Student: The target is single-stranded DNA-binding protein from Synechococcaceae cyanobacterium SM2_3_2, and the site spans a stretch of strands and a helix. The target sequence is: MNQVILIGHLTANPESRYFASGANVTHFRIAVDRPKPRENQPQTDFFHCQAWGKLGDIISEFTRMGHQVAVQGSIHIESYDYEGQLRWKTYVKAENVRFLTSKAEATRLTEVREATAV

The starting binder, a nanobody, is: QVQLQESGGGLVQAGGSLRLTCALSERDLSRYLVGWFRQPPGKEREFVASLKWRSGNTHYTDSVKGRFTISRDNAENTLYLQMNSLKTEDTAVYYCAARRFNYGSDSSGRFYWGQGTQVTVSS

Modelled complex:
């Protein structure tokens, strides 16, 4: 059994990659506040997530930085070689996502972001 | 079904600029992701940039961020790729591509392709 459920806010707009095969992946990062952090400990955990195919398209189209989502998926840990050193990356492979930001708040966040980007 | 025609390729010196153009024959692009792929010599076709037609949202592969700009002319159904600060590793055949979003019962995820246009960057 490999299952994780997270509720958090996107730290940036999702980023998508598209492959000539027709496959697609959307990467996003969510911030999850710790309930009772001790002084001098991290207040927030950051989870790298990826979503493939239809779910990836939905997330890339309908979520933005600051949006709250619930993510259900699995934890994946991959090792790789970087300049002769063993490195690790951990990510959540999303299987389901629920949007928790209301339509009104989503519109407000979009308007603020567009106004500051100009 | 959608037809794509690229133009604007050619030979350019490193550090130079080039603008690629793609004419798209689809009447309604609102559910399409459009974009550019490239095939370097002896390598597989790789993603360069995409644009969601309805929203205008863009995405770029890391190696071209800050140098390439994808844009559209909605009235002319035309897609552009402005390539600045070109490097020899940008040498490739560039393909315009279009794909419908897979939101619902439409399960088609494949790209429709243009014929490609050669971009050669000399040192």
């Amino acid at each position: 059994m490999n299952q994780v459920i997270l509720i958090g806010h996107l730290t940036a707009n999702p980023e998508s990659r598209y492959f000539a095969s027709g496959a697609n992946v959307t990467h996003f990062r969510i911030a999850v506040d710790r309930p009772k952090p001790r002084e001098n400990q991290p207040q927030t955990d950051f989870f790298h997530c990826q979503a493939w195919g239809k779910l990836g398209d939905i997330i890339s189209e309908f979520t933005r930085m600051g949006h709250q989502v619930a993510v259900q998926g699995s934890i994946h840990i991959e090792s790789y070689d970087y300049e002769g050193q063993l490195r690790w990356k951990t990510y959540v492979k999303a299987e389901n996502v629920r949007f928790l930001t209301s339509k009104a708040e989503a519109t407000r966040l979009t308007e603020v972001r567009e106004a500051t980007a100009v | 079904q959608v037809q794509l025609q690229e133009s604007g390729g050619g030979l350019v010196q490193a550090g130079g600029s080039l603008r690629l153009t793609c004419a798209l024959s689809e009447r309604d692009l609102s559910r399409y992701l459009v974009g550019w792929f490239r095939q370097p010599p002896g390598k597989e076709r790789e993603f360069v940039a995409s644009l969601k037609w309805r929203s205008g949202n863009t995405h770029y592969t890391d190696s071209v961020k800050g140098r390439f700009t994808i844009s559209r002319d909605n009235a002319e159904n035309t897609l552009y790729l402005q390539m600045n600060s070109l490097k020899t590793e940008d040498t490739a055949v560039y393909y315009c591509a279009a794909r419908r979003f897979n939101y619902g019962s439409d399960s088609s995820g494949r790209f429709y392709w243009g014929q490609g246009t050669q971009v050669t960057v000399s040192s």

How do they meet?

Tutor: The binder's framework and its binding loops, the CDRs, surround Tyr18 on a target strand, while CDR2 and CDR3 also reach the helix bearing Lys54, Asp57 and Glu61. Numbering is sequential along each chain, without an antibody scheme. All structures and binding outcomes here are computed rather than measured.

Student: Call the best design so far the template. Binder Leu33, in CDR1, rests against target Tyr18. Compared with the template, does the Leu33→Lys mutant have improved predicted binding?

Tutor: No, predicted binding declines. The mutant cannot be placed reliably on the target, so its contacts are unknown. A charged tip probably suits this spot beside an aromatic ring less well than leucine does.

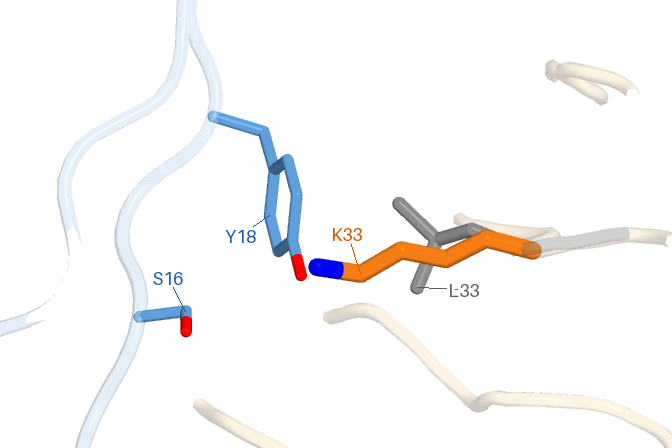
Binder Leu33→Lys is overlaid on the template's position near target Ser16 and Tyr18, with the old side chain gray, the new one orange and target residues blue. Each close-up shows one of several predicted models, with close polar atoms joined by dashes; the discussion ignores those that don't recur across predictions.

Student: Binder Gly109, in CDR3, only grazes target Gly22. Does Gly109→Pro give better predicted affinity than the template has?

Tutor: Yes, modelled affinity is better, and this mutant becomes the template. Proline still just brushes Gly22, while binder Phe101 gains packing against target Glu61. Proline restricts the backbone, so it may help by steadying the loop.

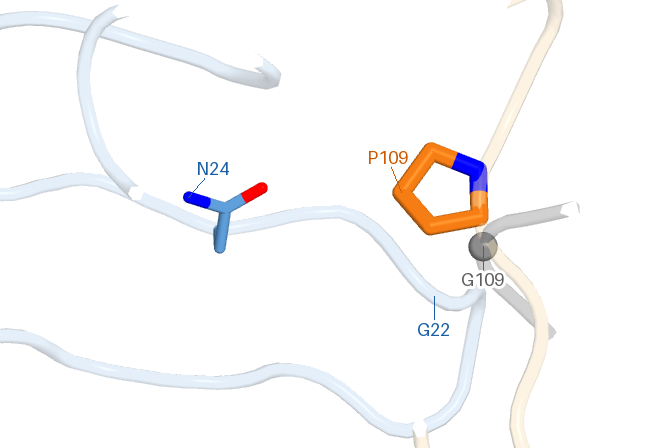
Binder Gly109→Pro is shown with target Gly22 and Asn24.

Student: Binder Phe111, in CDR3, lies against target Tyr18. If Phe111→Tyr is the only difference from the template, is binding expected to stay the same?

Tutor: No, it is expected to decrease, and no dependable arrangement of the complex emerges. Tyrosine adds only a hydroxyl, which suggests that this position has little tolerance for extra length or polarity.

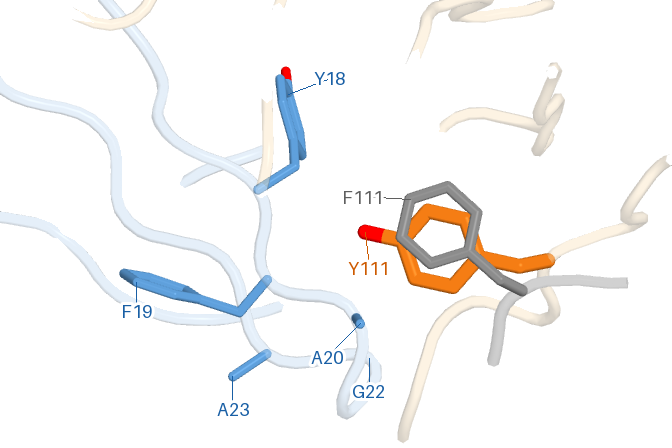
Binder Phe111→Tyr is shown with target Tyr18, Phe19, Ala20 and Gly22.

Student: Binder Gly104, in CDR3, hydrogen-bonds through its backbone to target Lys54. Does Gly104→Glu improve predicted binding?

Tutor: No, predicted binding is on a par, so the template stays. The glutamate hardly reaches Lys54. Binder Tyr103 gains a backbone hydrogen bond to that lysine, and binder Phe47 gains packing on target Tyr18. However, binder Phe101 loses target Glu61, and binder Asn102 loses its packing on Lys54 and its backbone bond to target Asp57. The gains and losses plausibly cancel.

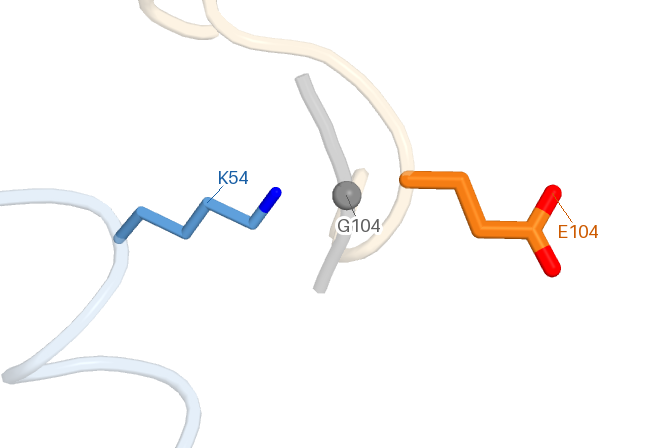
Binder Gly104→Glu is shown with target Lys54.

Student: Does Leu33→Phe, replacing the binder leucine that touches target Tyr18, give better modelled affinity?

Tutor: No, modelled affinity is poorer, and the mutant's placement is uncertain. Phenylalanine is hydrophobic too, so shape seems to matter: a broad, rigid ring may not fit where leucine does.

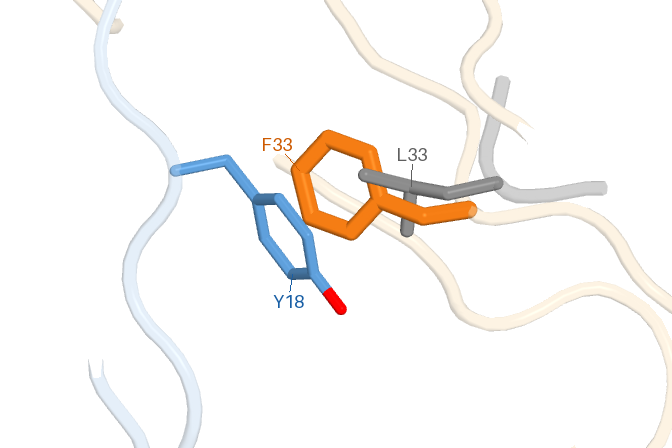
Binder Leu33→Phe is shown with target Tyr18.

Student: Binder Tyr103, in CDR3, hydrogen-bonds to target Glu61 and packs against both it and Phe62. With Tyr103→Ser alone, does predicted binding remain the same?

Tutor: No, it is predicted to decrease. There is no trustworthy structure to read new contacts from. Serine keeps a hydroxyl but lacks the ring, so lost packing against the helix is a likely cause.

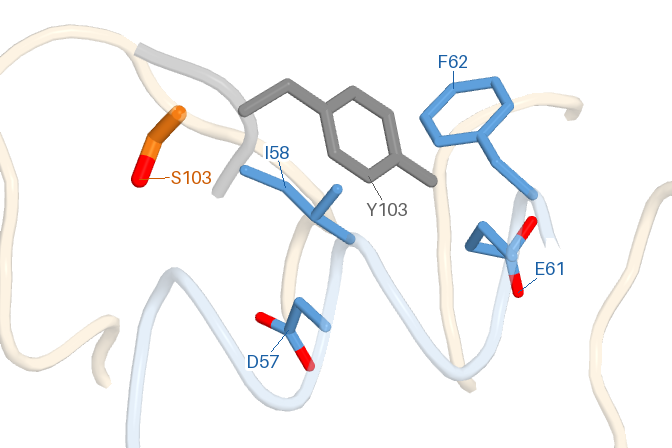
Binder Tyr103→Ser is overlaid on the template's position near target Asp57, Ile58, Glu61 and Phe62.

Student: Binder Arg99, in CDR3, touches the target's Tyr18, hydrogen-bonds to its Asn24 and forms a salt bridge with its Asp57. Does the Arg99→Pro version have improved computed binding?

Tutor: No, computed binding declines sharply, and how the mutant sits is unresolved. Arginine links the target's strands and helix, and proline presumably lacks the reach and charge to do so.

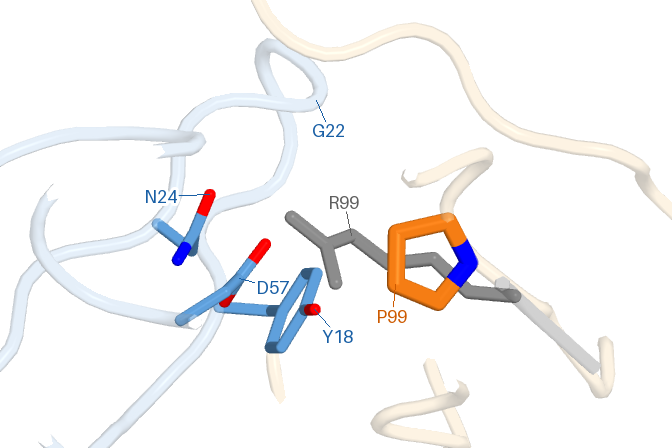
Binder Arg99→Pro is shown with target Tyr18, Gly22, Asn24 and Asp57.

Student: Does Phe111→Ala, at the binder ring that meets target Tyr18, give better predicted affinity?

Tutor: No, predicted affinity is far poorer, with no convincing fit to the target. A methyl group probably leaves empty much of the space that the ring fills beside Tyr18.

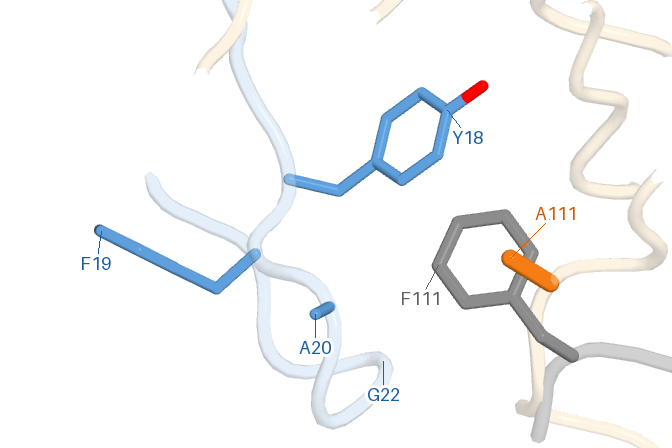
Binder Phe111→Ala is shown with target Tyr18, Phe19, Ala20 and Gly22.

Student: If the only edit is Leu33→Gly, at the binder's CDR1 contact with target Tyr18, is binding expected to hold steady?

Tutor: No, it is expected to fall steeply. The new contacts cannot be assigned, but removing the side chain likely removes the packing and may loosen the loop. Together with lysine and phenylalanine, this points to a need for a medium-sized nonpolar residue.

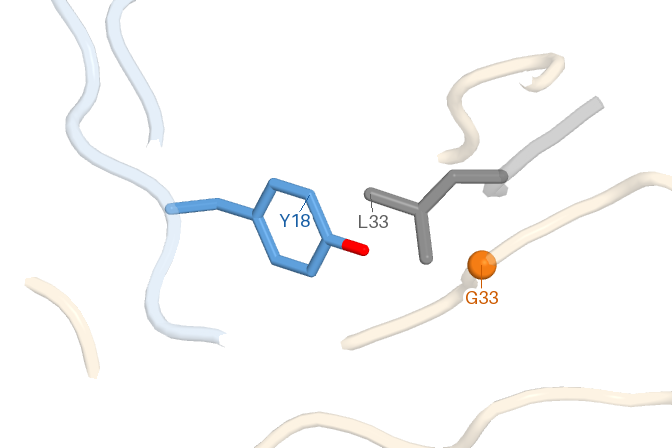
Binder Leu33→Gly is shown with target Tyr18.

Student: Arg99→Gln replaces the binder arginine that contacts target Tyr18, Asn24 and Asp57. Does predicted binding improve over the template?

Tutor: No, predicted binding declines greatly, and the binder's orientation is in doubt. Glutamine can hydrogen-bond, but it is shorter and neutral, so polarity alone apparently cannot replace the salt bridge to Asp57.

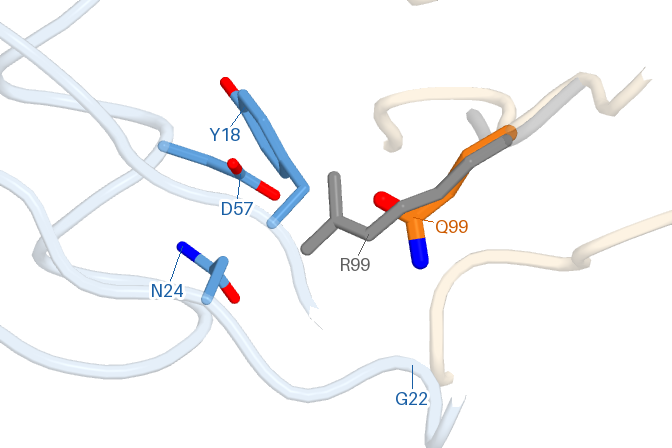
Binder Arg99→Gln is overlaid on the template's position near target Tyr18, Gly22, Asn24 and Asp57.

Student: Starting from that same arginine and its contacts, does Arg99→Thr give better computed affinity?

Tutor: No, computed affinity is much poorer, again without a reliable complex. Threonine is short and uncharged. The shared result with proline and glutamine suggests that length, positive charge or both are needed, though these mutants do not separate the two.

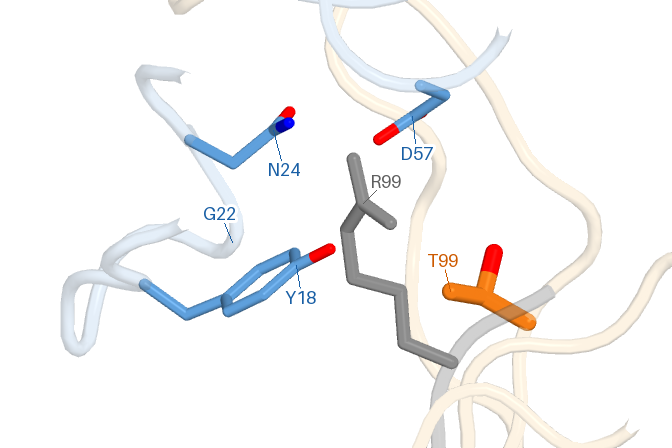
Binder Arg99→Thr is shown with target Tyr18, Gly22, Asn24 and Asp57.

Student: Binder Phe101, in CDR3, leans on target Asp57 and Glu61. With Phe101→Val as the sole difference, does predicted binding stay the same?

Tutor: No, it is predicted to increase, and Val101 joins Pro109 in the template. Valine keeps the Asp57 contact but leaves Glu61. In the binder's framework, Phe37 gains packing on target Tyr18, and Phe47 on target Arg17 and Tyr18, while binder Lys52 loses a hydrogen bond to the backbone of target Ser60. A smaller residue at the helix may let the framework settle against the strand.

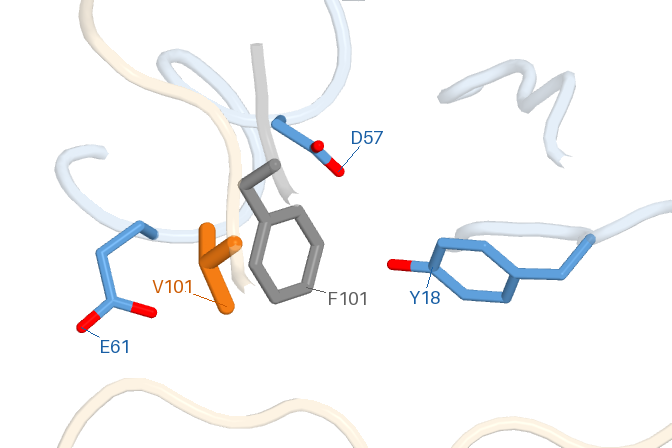
Binder Phe101→Val is shown with target Tyr18, Asp57 and Glu61.

Student: In this template, binder Phe111 contacts target Tyr18 and Gly22. Does Phe111→Tyr improve modelled binding here?

Tutor: No, modelled binding declines. The tyrosine keeps the Gly22 contact but loses Tyr18. Accommodating the hydroxyl may shift the ring off its partner, which would also fit the earlier result for this edit.

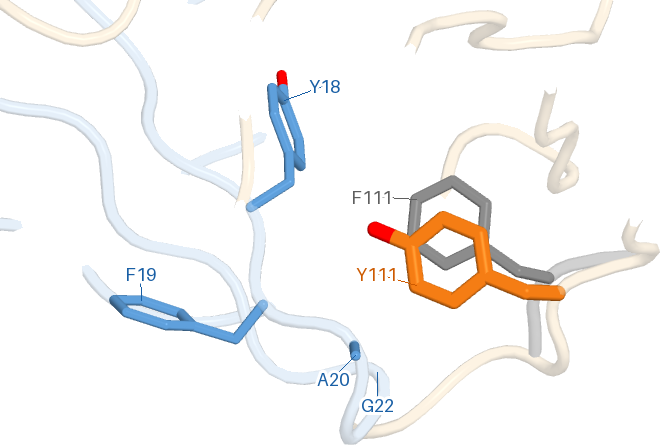
Binder Phe111→Tyr is shown with target Tyr18, Phe19, Ala20 and Gly22.

Student: Binder Ser105, in CDR3, has no consistent contact with the target. Does Ser105→Thr give better predicted affinity?

Tutor: No, predicted affinity is about equal, and the template keeps serine. Threonine only skims target Lys54. Binder Tyr60 loses a backbone hydrogen bond to target Arg17, while binder Lys65 no longer sits near that arginine's like charge. Position 105 seems peripheral, and those changes may offset each other.

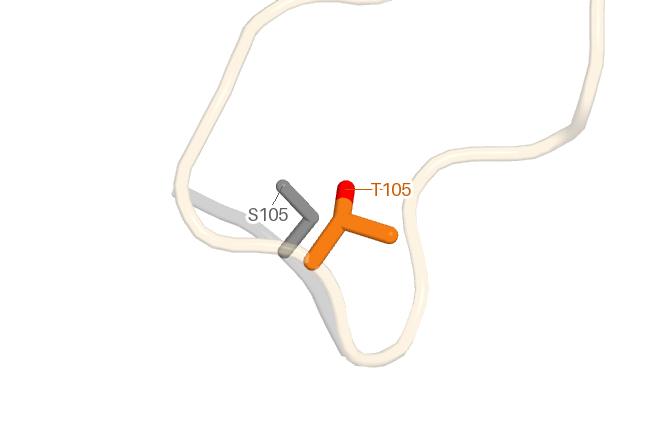
Binder Ser105→Thr is shown with no target residue near enough to draw.

Student: If Phe111→Asp alone replaces the binder ring touching target Tyr18 and Gly22, is binding expected to be unchanged?

Tutor: No, a large decrease is expected, and the mutant has no well-defined placement. Aspartate removes the ring and puts a charge where nonpolar packing appears to be preferred.

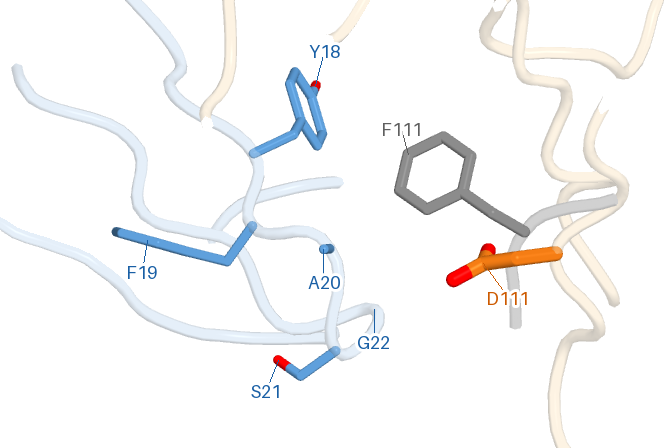
Binder Phe111→Asp is overlaid on the template's position near target Tyr18 through Gly22.

Student: Binder Lys52, in CDR2, hydrogen-bonds to target Ser60 and forms a salt bridge with target Glu61. Does the Lys52→Ser version have improved predicted binding?

Tutor: Yes, predicted binding improves greatly, and this becomes the template. Serine hydrogen-bonds to Glu61. Binder Asn57 gains a hydrogen bond to the backbone of Ser60, and binder Val101 now packs against Glu61, although binder Tyr103 loses its hydrogen bond to that glutamate. The short side chain may let CDR2 fit the helix more closely, outweighing the lost salt bridge.

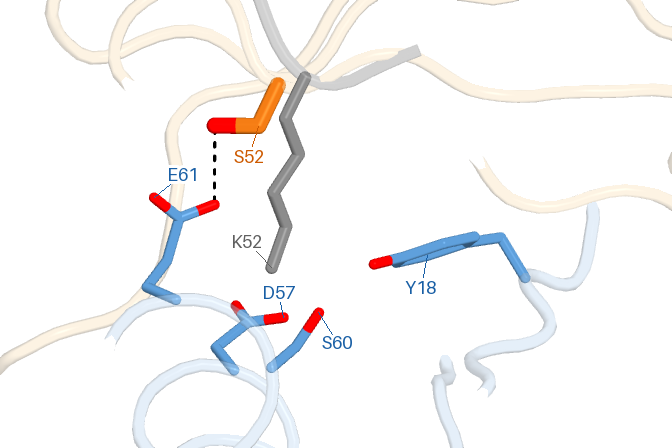
Binder Lys52→Ser is shown with target Tyr18, Asp57, Ser60 and Glu61.

Student: Which design is best overall?

Tutor: The one carrying Gly109→Pro, Phe101→Val and Lys52→Ser. It is predicted to bind far better than the starting design, with moderate confidence in the modelled interface. Its sequence is: QVQLQESGGGLVQAGGSLRLTCALSERDLSRYLVGWFRQPPGKEREFVASLSWRSGNTHYTDSVKGRFTISRDNAENTLYLQMNSLKTEDTAVYYCAARRVNYGSDSSPRFYWGQGTQVTVSS

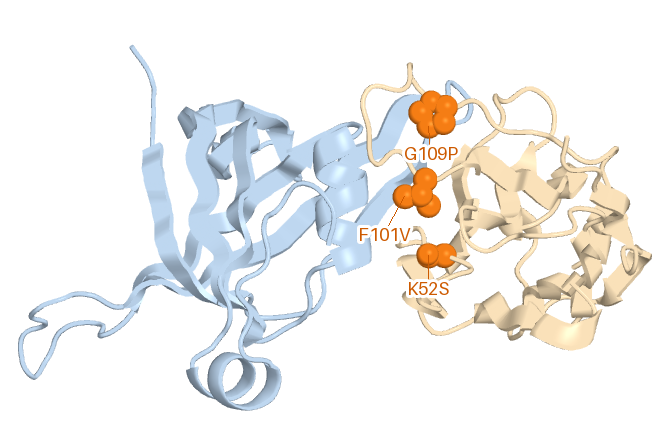
The whole final complex shows the target in pale blue and the binder in pale orange, with the edited Ser52, Val101 and Pro109 side chains as orange spheres.

Student: What does this target want from a binder?

Tutor: The predictions favor a closely fitted, largely nonpolar surround for target Tyr18, with a medium aliphatic side chain at binder position 33 and a plain phenyl ring at 111. Binder Phe37, Phe47 and Trp113 add packing along target Arg17 to Ala20, though no edit tests them. They also favor the long, positive binder Arg99, which touches Tyr18 while pairing with target Asp57.

At the target helix, they favor a small hydrogen-bonding residue at binder position 52, a compact hydrophobic one at 101, and the ring of Tyr103 against target Glu61 and Phe62. Binder Pro109 probably supports the loop's shape.

They disfavor charge, extra bulk or glycine at binder position 33, a hydroxyl or loss of the ring at 111, shorter neutral residues at 99, and serine at 103. Each salt bridge needs judging in its setting: the predictions favor keeping the one at Arg99, but trading the one at Lys52 for a serine's hydrogen bond.